Reshaping a nanobody against a bacterial TPR domain protein

The target, a TPR domain protein from bacteria: MKSKEAEELHDKGLEALERDHDYLARTCFERAATLEKTPENLSCLALCLAKTRREYADAIGMAREALAADQTNPLLHLNLGKVYWLAGEKEKALQTLRNGIQYDSGNRISRELAHCGRRKSPLFPSLKRSHPLNKYLGLLLSRLGLR

The starting binder, a nanobody of 126 residues: QVQLVESGGGLVQAGGSLRLSCAASGRTFSIFIMGWFRQAPGKEREIVGAINWIDGSTYYADSVRGRVTISRDYAQNTVYLQMNSLKPEDTAVYYCAALERNSPLELVRPSDMNYWGQGTQVTVSS

Modelled complex:
């Protein structure tokens, strides 16, 4: 019973986020996480807290706790990155998003990097700018509209 | 396993203030509620207040309402008890405790708690 209700609240929260109904989304994820504390429920709640209450320290802590509990889930990297961005921690946001790329089968993190509007810097700064990885990634990002 | 470590206790004059801290470590992902309890000599352990770790809502016992505030630092897994307008009857050992299930905060009792700290002495002199 609880897990079914928590799942329904989680799904309703995701739908609310897609529609920019941030306060509804926060309410849904608060209830979902209270019923069943999962890494995804906690991560989504953290994002909503950052968007609605500007409680960035708590939101960062909550998103980091969620990520530590499910380190290969790209949603949790994405949400932490967004929380860092909203908090003004742009370097940490980019690092978090880059760390999550290896798990990003649905291009969710790649789309967020594009939204953040970045200079055309090498993604692997320890390599020469002409290195094939930097050149290939730069071309890919340009084709996707990310640079 | 969750470990709880209280700090901030000591001697204070009546009317004064004191802030207690409780740092949680170990498997803290399981925590739903953190509570502050106290036990005066010869008395039963009683709740001072509690906080829901997820939504931050709080509950305070009538004996301390208006004089204490519970807050949390989610990033540091730490809960605080700010006590103001202290009275000699507030003299007790103060305990931090954690509960691994959700509950209405006003129904939380010492027997419900899964983990306890060692306690910190608060002494209020007249």
């Amino acid at each position: 019973m609880k897990s079914k209700e928590a799942e329904e609240l989680h799904d309703k929260g995701l739908e609310a986020l897609e529609r920019d109904h941030d306060y509804l989304a926060r309410t849904c994820f608060e209830r979902a996480a209270t019923l069943e504390k999962t890494p995804e429920n906690l991560s989504c709640l953290a994002l909503c807290l950052a968007k609605t209450r500007r409680e960035y320290a708590d939101a960062i802590g909550m998103a980091r706790e969620a990520l530590a509990a499910d380190q290969t889930n790209p949603l949790l990297h994405l949400n932490l990155g967004k929380v860092y961005w909203l908090a003004g921690e742009k370097e940490k946001a980019l690092q978090t998003l880059r760390n999550g790329i290896q798990y990003d089968s649905g291009n969710r993190i790649s789309r967020e990097l594009a939204h953040c509007g970045r200079r055309k810097s090498p993604l692997f700064p320890s390599l020469k700018r002409s290195h094939p990885l930097n050149k290939y990634l730069g071309l890919l990002l340009s084709r996707l509209g990310l640079r | 396993q969750v470990q709880l470590v209280e700090s901030g206790g000591g001697l204070v004059q009546a009317g004064g203030s004191l802030r207690l801290s409780c740092a949680a470590s170990g498997r803290t992902f399981s925590i739903f509620i953190m509570g502050w309890f106290r036990q005066a000599p010869g008395k039963e352990r009683e709740i001072v207040g509690a906080i829901n770790w997820i939504d931050g809502s709080t509950y305070y016992a009538d004996s301390v309402r208006g004089r204490v505030t519970i807050s949390r630092d989610y990033a540091q897994n730490t809960v605080y008890l700010q006590m103001n307008s202290l009275k000699p009857e507030d003299t007790a050992v103060y305990y931090c405790a954690a509960l691994e299930r959700n509950s209405p905060l006003e129904l939380v009792r010492p027997s419900d708690m899964n983990y306890w700290g060692q306690g910190t002495q608060v002494t209020v002199s007249s």

The site is a mostly helical surface of the target, with a loop at K37 and T38. The binder's F29 (CDR1) lies against target K37, P39, L42, E65 and A69, and its backbone hydrogen-bonds to K37. Binder F32 also touches K37, while I54 (CDR2) rests on A33 and K37. From the binder's framework, R72 forms a salt bridge with target D58, and Y74 lies along D58, G61, M62 and E65, hydrogen-bonding to E65.

Numbering runs sequentially along each chain and follows no antibody scheme. Every structure and binding effect here is computed, not measured. Each step changes the parent sequence, meaning the best design so far.

Step 1. Is F29S likely to harm binding?

Result: No, it is likely neutral. Serine keeps the backbone hydrogen bond to target K37 and still touches E65, but gives up the ring's other packing. Binder D55 meanwhile settles against target E30, which may compensate. The parent sequence stays.

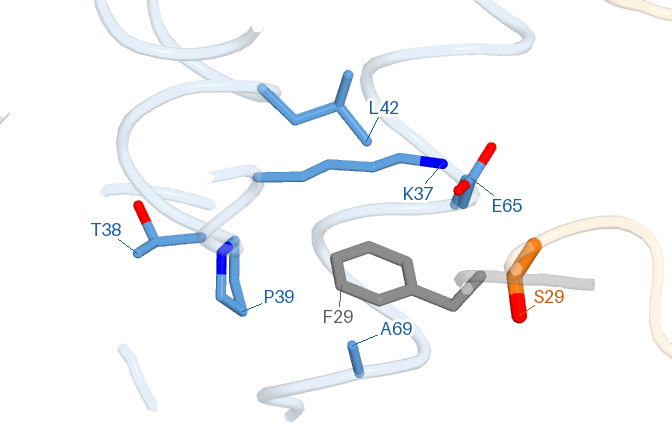
F29S near target K37, P39, L42 and E65, with the old side chain gray, the new one orange and target residues blue. Here and below, any dashes link polar atoms that lie close in one sampled model; a bond that most other predictions lack is treated as absent in the text.

Step 2. Which way does predicted binding move with F29L and N102T?

Result: Downward. Leucine replaces the ring beside target P39 and L42, and threonine replaces a CDR3 asparagine that only grazes target T34. The model finds no reliable placement for this binder, so neither change can be singled out, and both are dropped.

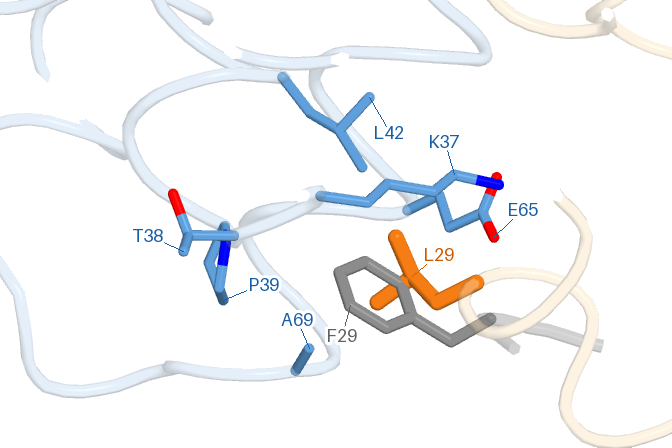
F29L beside target K37, P39, L42 and E65.

Step 3. True or false: F29D with I54T changes predicted binding very little.

Result: False; it deteriorates, and the binding geometry becomes uncertain. Aspartate would put a negative charge near target E65, while threonine offers target A33 and K37 less hydrocarbon than isoleucine does. Either could matter. Neither is kept.

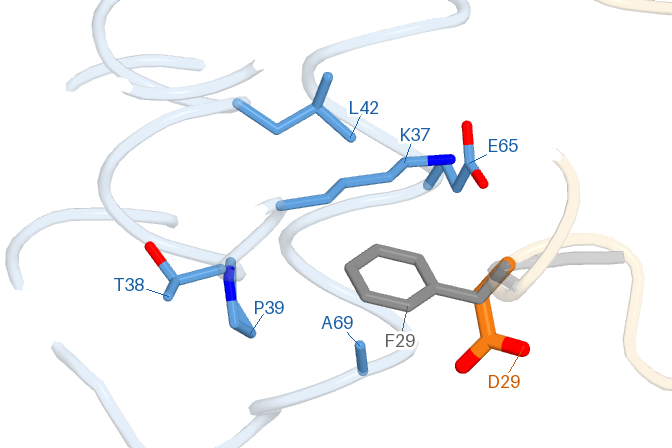
F29D overlaid on the parent's pose, near target K37, L42 and E65.

Step 4. Could F29W cost the binder some of its predicted grip?

Result: No, the modelled grip tightens greatly. Tryptophan keeps the backbone hydrogen bond and all of phenylalanine's packing partners, and also reaches target T38. Its broader ring probably covers the proline, leucine and alanine of this patch more fully. W29 joins the parent sequence.

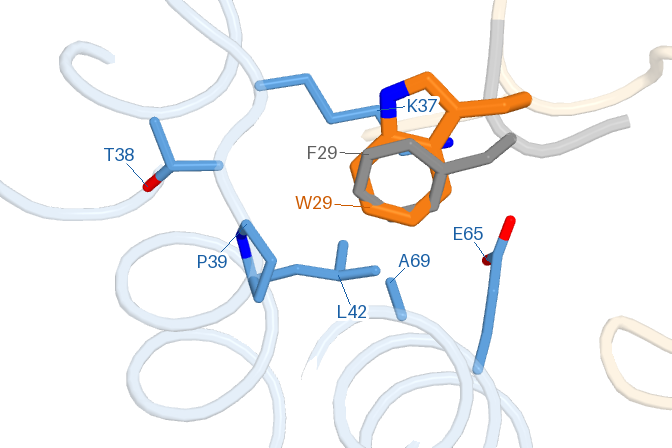
F29W against target K37, T38, P39, L42, E65 and A69.

Step 5. Is N102L likely to be harmful to binding?

Result: Yes, likely very harmful. The asparagine only brushes target T34, yet with leucine there is no dependable pose. The contacts do not explain this; perhaps asparagine helps shape CDR3. N102 stays.

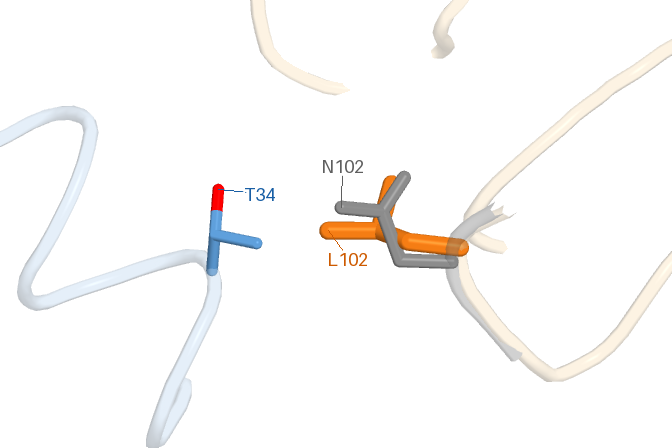
N102L overlaid on the parent's pose, near target T34.

Step 6. In which direction does I54K shift predicted binding?

Result: Sharply downward, with no convincing docked arrangement. Isoleucine fits against target A33 and K37. Lysine is longer and brings a positive charge toward K37, so it may suit this spot in neither shape nor chemistry. The change is discarded.

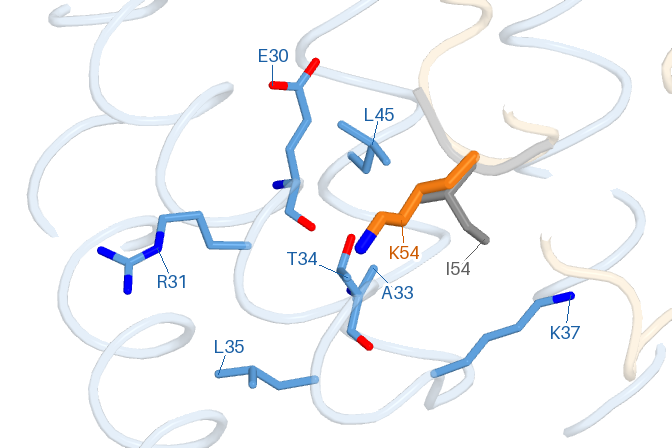
I54K overlaid on the parent's pose, among target E30, A33, T34 and K37.

Step 7. True or false: F32W with N102Y leaves predicted binding about the same.

Result: False; it falls a long way. In the current parent, binder F32 rests on target T34, which binder N102 also skims. Enlarging both may crowd that spot, although the variant's placement is too uncertain to tell. Both are set aside.

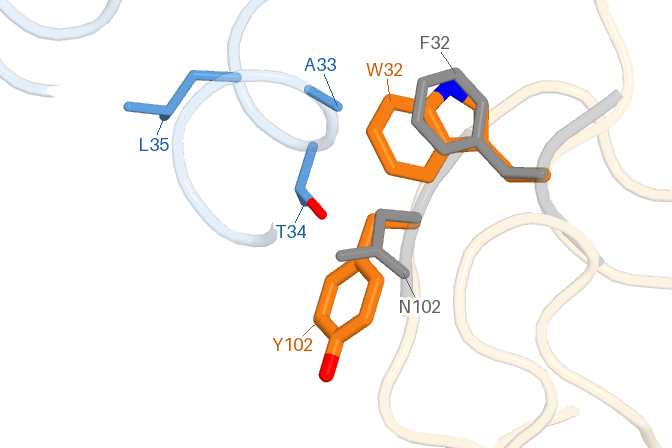
F32W and N102Y overlaid on the parent's pose, near target A33, T34 and L35.

Step 8. Could W29Q and I54Q loosen the predicted grip?

Result: Yes, severely, and no trustworthy pose emerges. The two hydrophobic side chains that flank target K37 both become flexible amides, plausibly a poor match for A33, P39 and L42. Their separate costs are unknown, and the parent sequence stands.

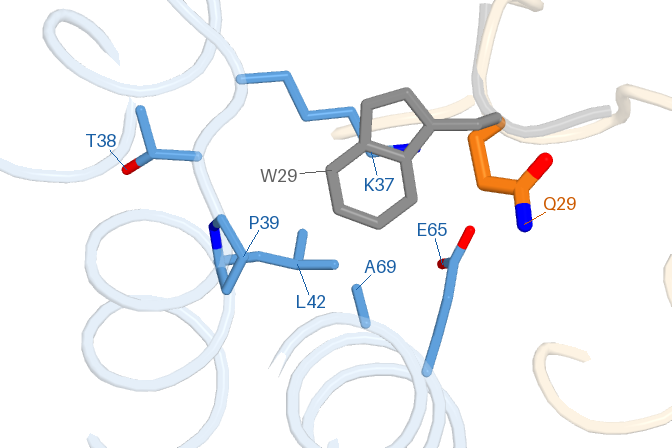
W29Q overlaid on the parent's pose, near target K37, P39 and L42.

Step 9. Are D55L and P110E likely to harm binding?

Result: No, they are likely beneficial. In CDR2, D55 hardly reaches target E30, whereas leucine packs against both E30 and T34. The swap also removes a negative charge beside a glutamate. That is an appealing explanation, but an indirect effect of P110E cannot be excluded, even though this CDR3 position holds no lasting target contact in either form. Both carry forward.

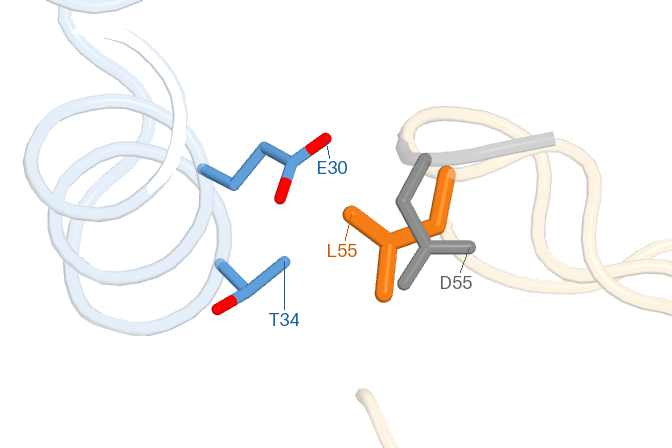
D55L beside target E30 and T34.

Step 10. What is the direction of predicted binding with W29D and L55R?

Result: Steeply downward, without a settled pose. Aspartate removes the broad ring and brings like charge toward target E65. Arginine could in principle pair with target E30, but any such benefit fails to rescue the combination. Neither change survives.

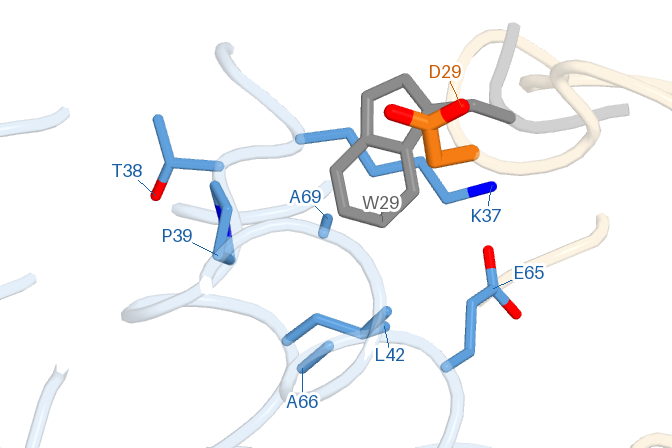
W29D near target K37, P39, L42 and E65.

Step 11. True or false: S30G with F32S makes little difference to predicted binding.

Result: False; it improves. Binder position 30 has no persistent target contact as serine or glycine, and F32S gives up the packing on target T34, so these contacts do not account for the gain. Smaller residues might let CDR1 seat W29 more comfortably. Both enter the parent sequence, where L55 now packs only on target E30.

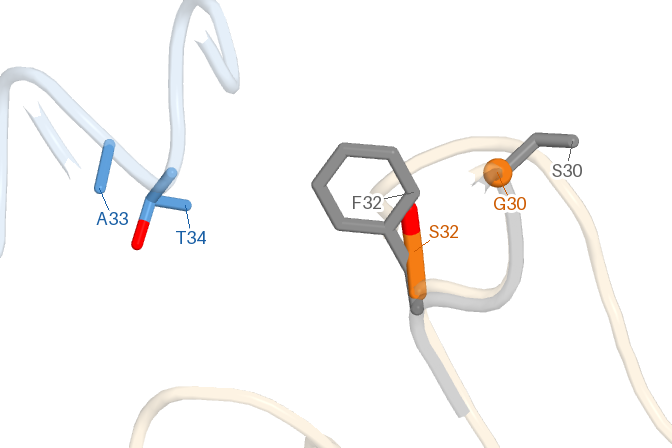
F32S and S30G, with target A33 and T34.

Step 12. Might I54F cost the binder some predicted grip?

Result: Yes, a great deal, and the model cannot place the binder with confidence. Phenylalanine is hydrophobic like isoleucine, so oiliness alone seems insufficient beside target A33 and K37. As with lysine, the side chain may simply be the wrong shape. I54 remains.

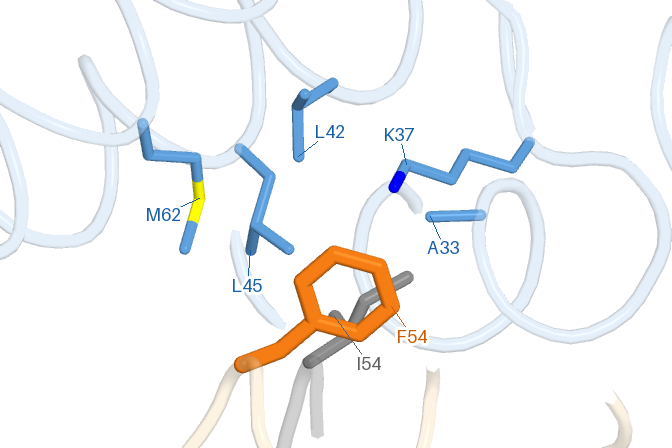
I54F among target A33, K37, L42, L45 and M62.

Step 13. Are I54Y and L55R likely to be harmful?

Result: Yes, predicted binding suffers badly and the pose is unresolved. Tyrosine puts another ring by target A33, and arginine replaces the leucine on target E30. Given I54F, the ring could be enough to explain the loss, so arginine's share stays unclear. Both are rejected.

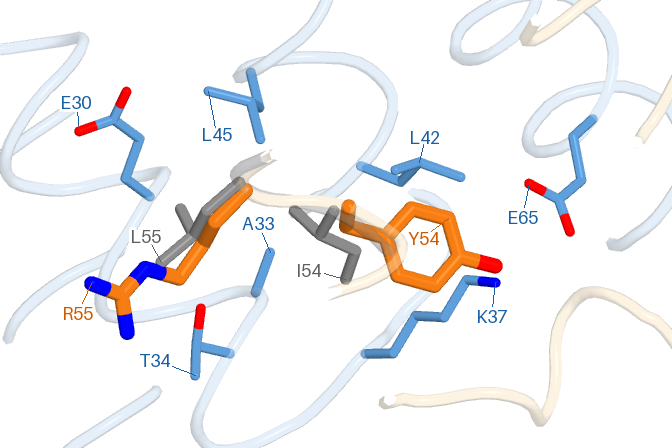
I54Y and L55R overlaid on the parent's pose, near target E30, A33, T34 and K37.

Step 14. Which way do W29F and L55I take predicted binding?

Result: Far downward. Phenylalanine keeps the backbone hydrogen bond and most of the packing, but loses target L42. Isoleucine leaves target E30 and only grazes T34. Both modest swaps thin the interface, and both may contribute. The parent sequence is unchanged.

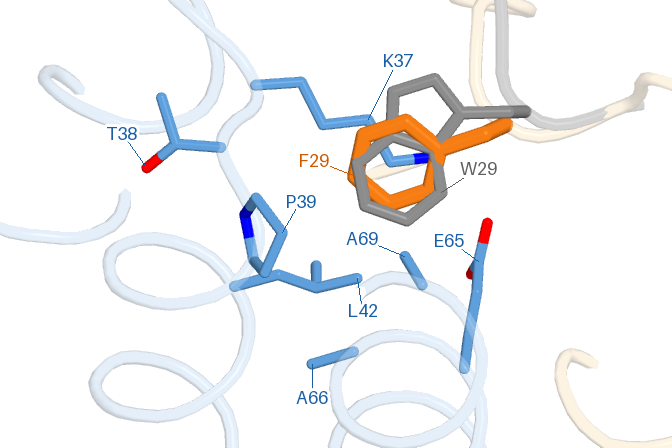
W29F against target K37, T38, P39, L42 and E65.

Step 15. True or false: W29F with L55D barely alters predicted binding.

Result: False; it deteriorates greatly, leaving no credible pose. Both positions revert to their starting residues, shrinking the ring on the target's P39 patch and returning an acid beside E30. The retained changes evidently cannot make up for that, so the parent sequence holds.

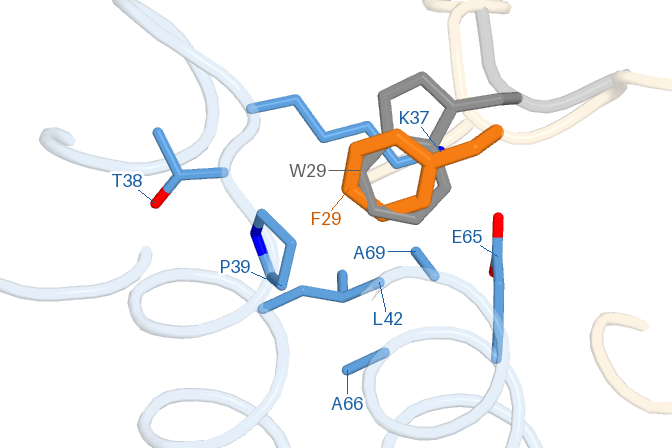
W29F near target K37, P39, L42 and A69.

The best design comes from step 11 and carries F29W, S30G, F32S, D55L and P110E. Its interface is modelled with confidence, and it is predicted to bind far better than the starting nanobody.

The final sequence: QVQLVESGGGLVQAGGSLRLSCAASGRTWGISIMGWFRQAPGKEREIVGAINWILGSTYYADSVRGRVTISRDYAQNTVYLQMNSLKPEDTAVYYCAALERNSPLELVRESDMNYWGQGTQVTVSS

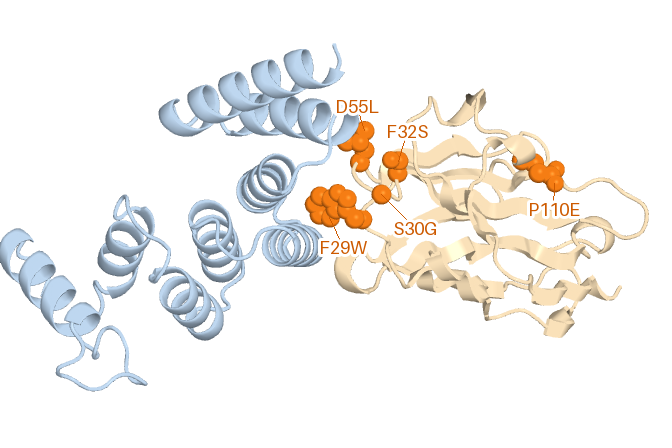
The whole final complex, with the target pale blue, the binder pale orange and side chains that differ from the start as orange spheres.

So what does this target want from a binder? The predictions favor tryptophan at binder position 29, spread over target K37, T38, P39, L42, E65 and A69, with its backbone bonded to K37. They favor compact, branched isoleucine at 54, against target A33 and K37, and leucine at 55, against E30, though that leucine arrived together with P110E. Binder R72 and Y74 complete the interface, with a salt bridge to target D58 and an aromatic ring whose hydroxyl can bond to E65; neither was varied. Small residues at binder 30 and 32 are favored as a pair.

The predictions argue against lysine or phenylalanine at binder 54 and leucine in place of N102, each costly on its own. Acidic residues at 29, charged residues at 55 and larger rings at 32 and 102 also fare poorly, though only tested in combination. Overall, the favored binder wraps the target's K37 in hydrophobic side chains whose shape appears to matter as much as their oiliness.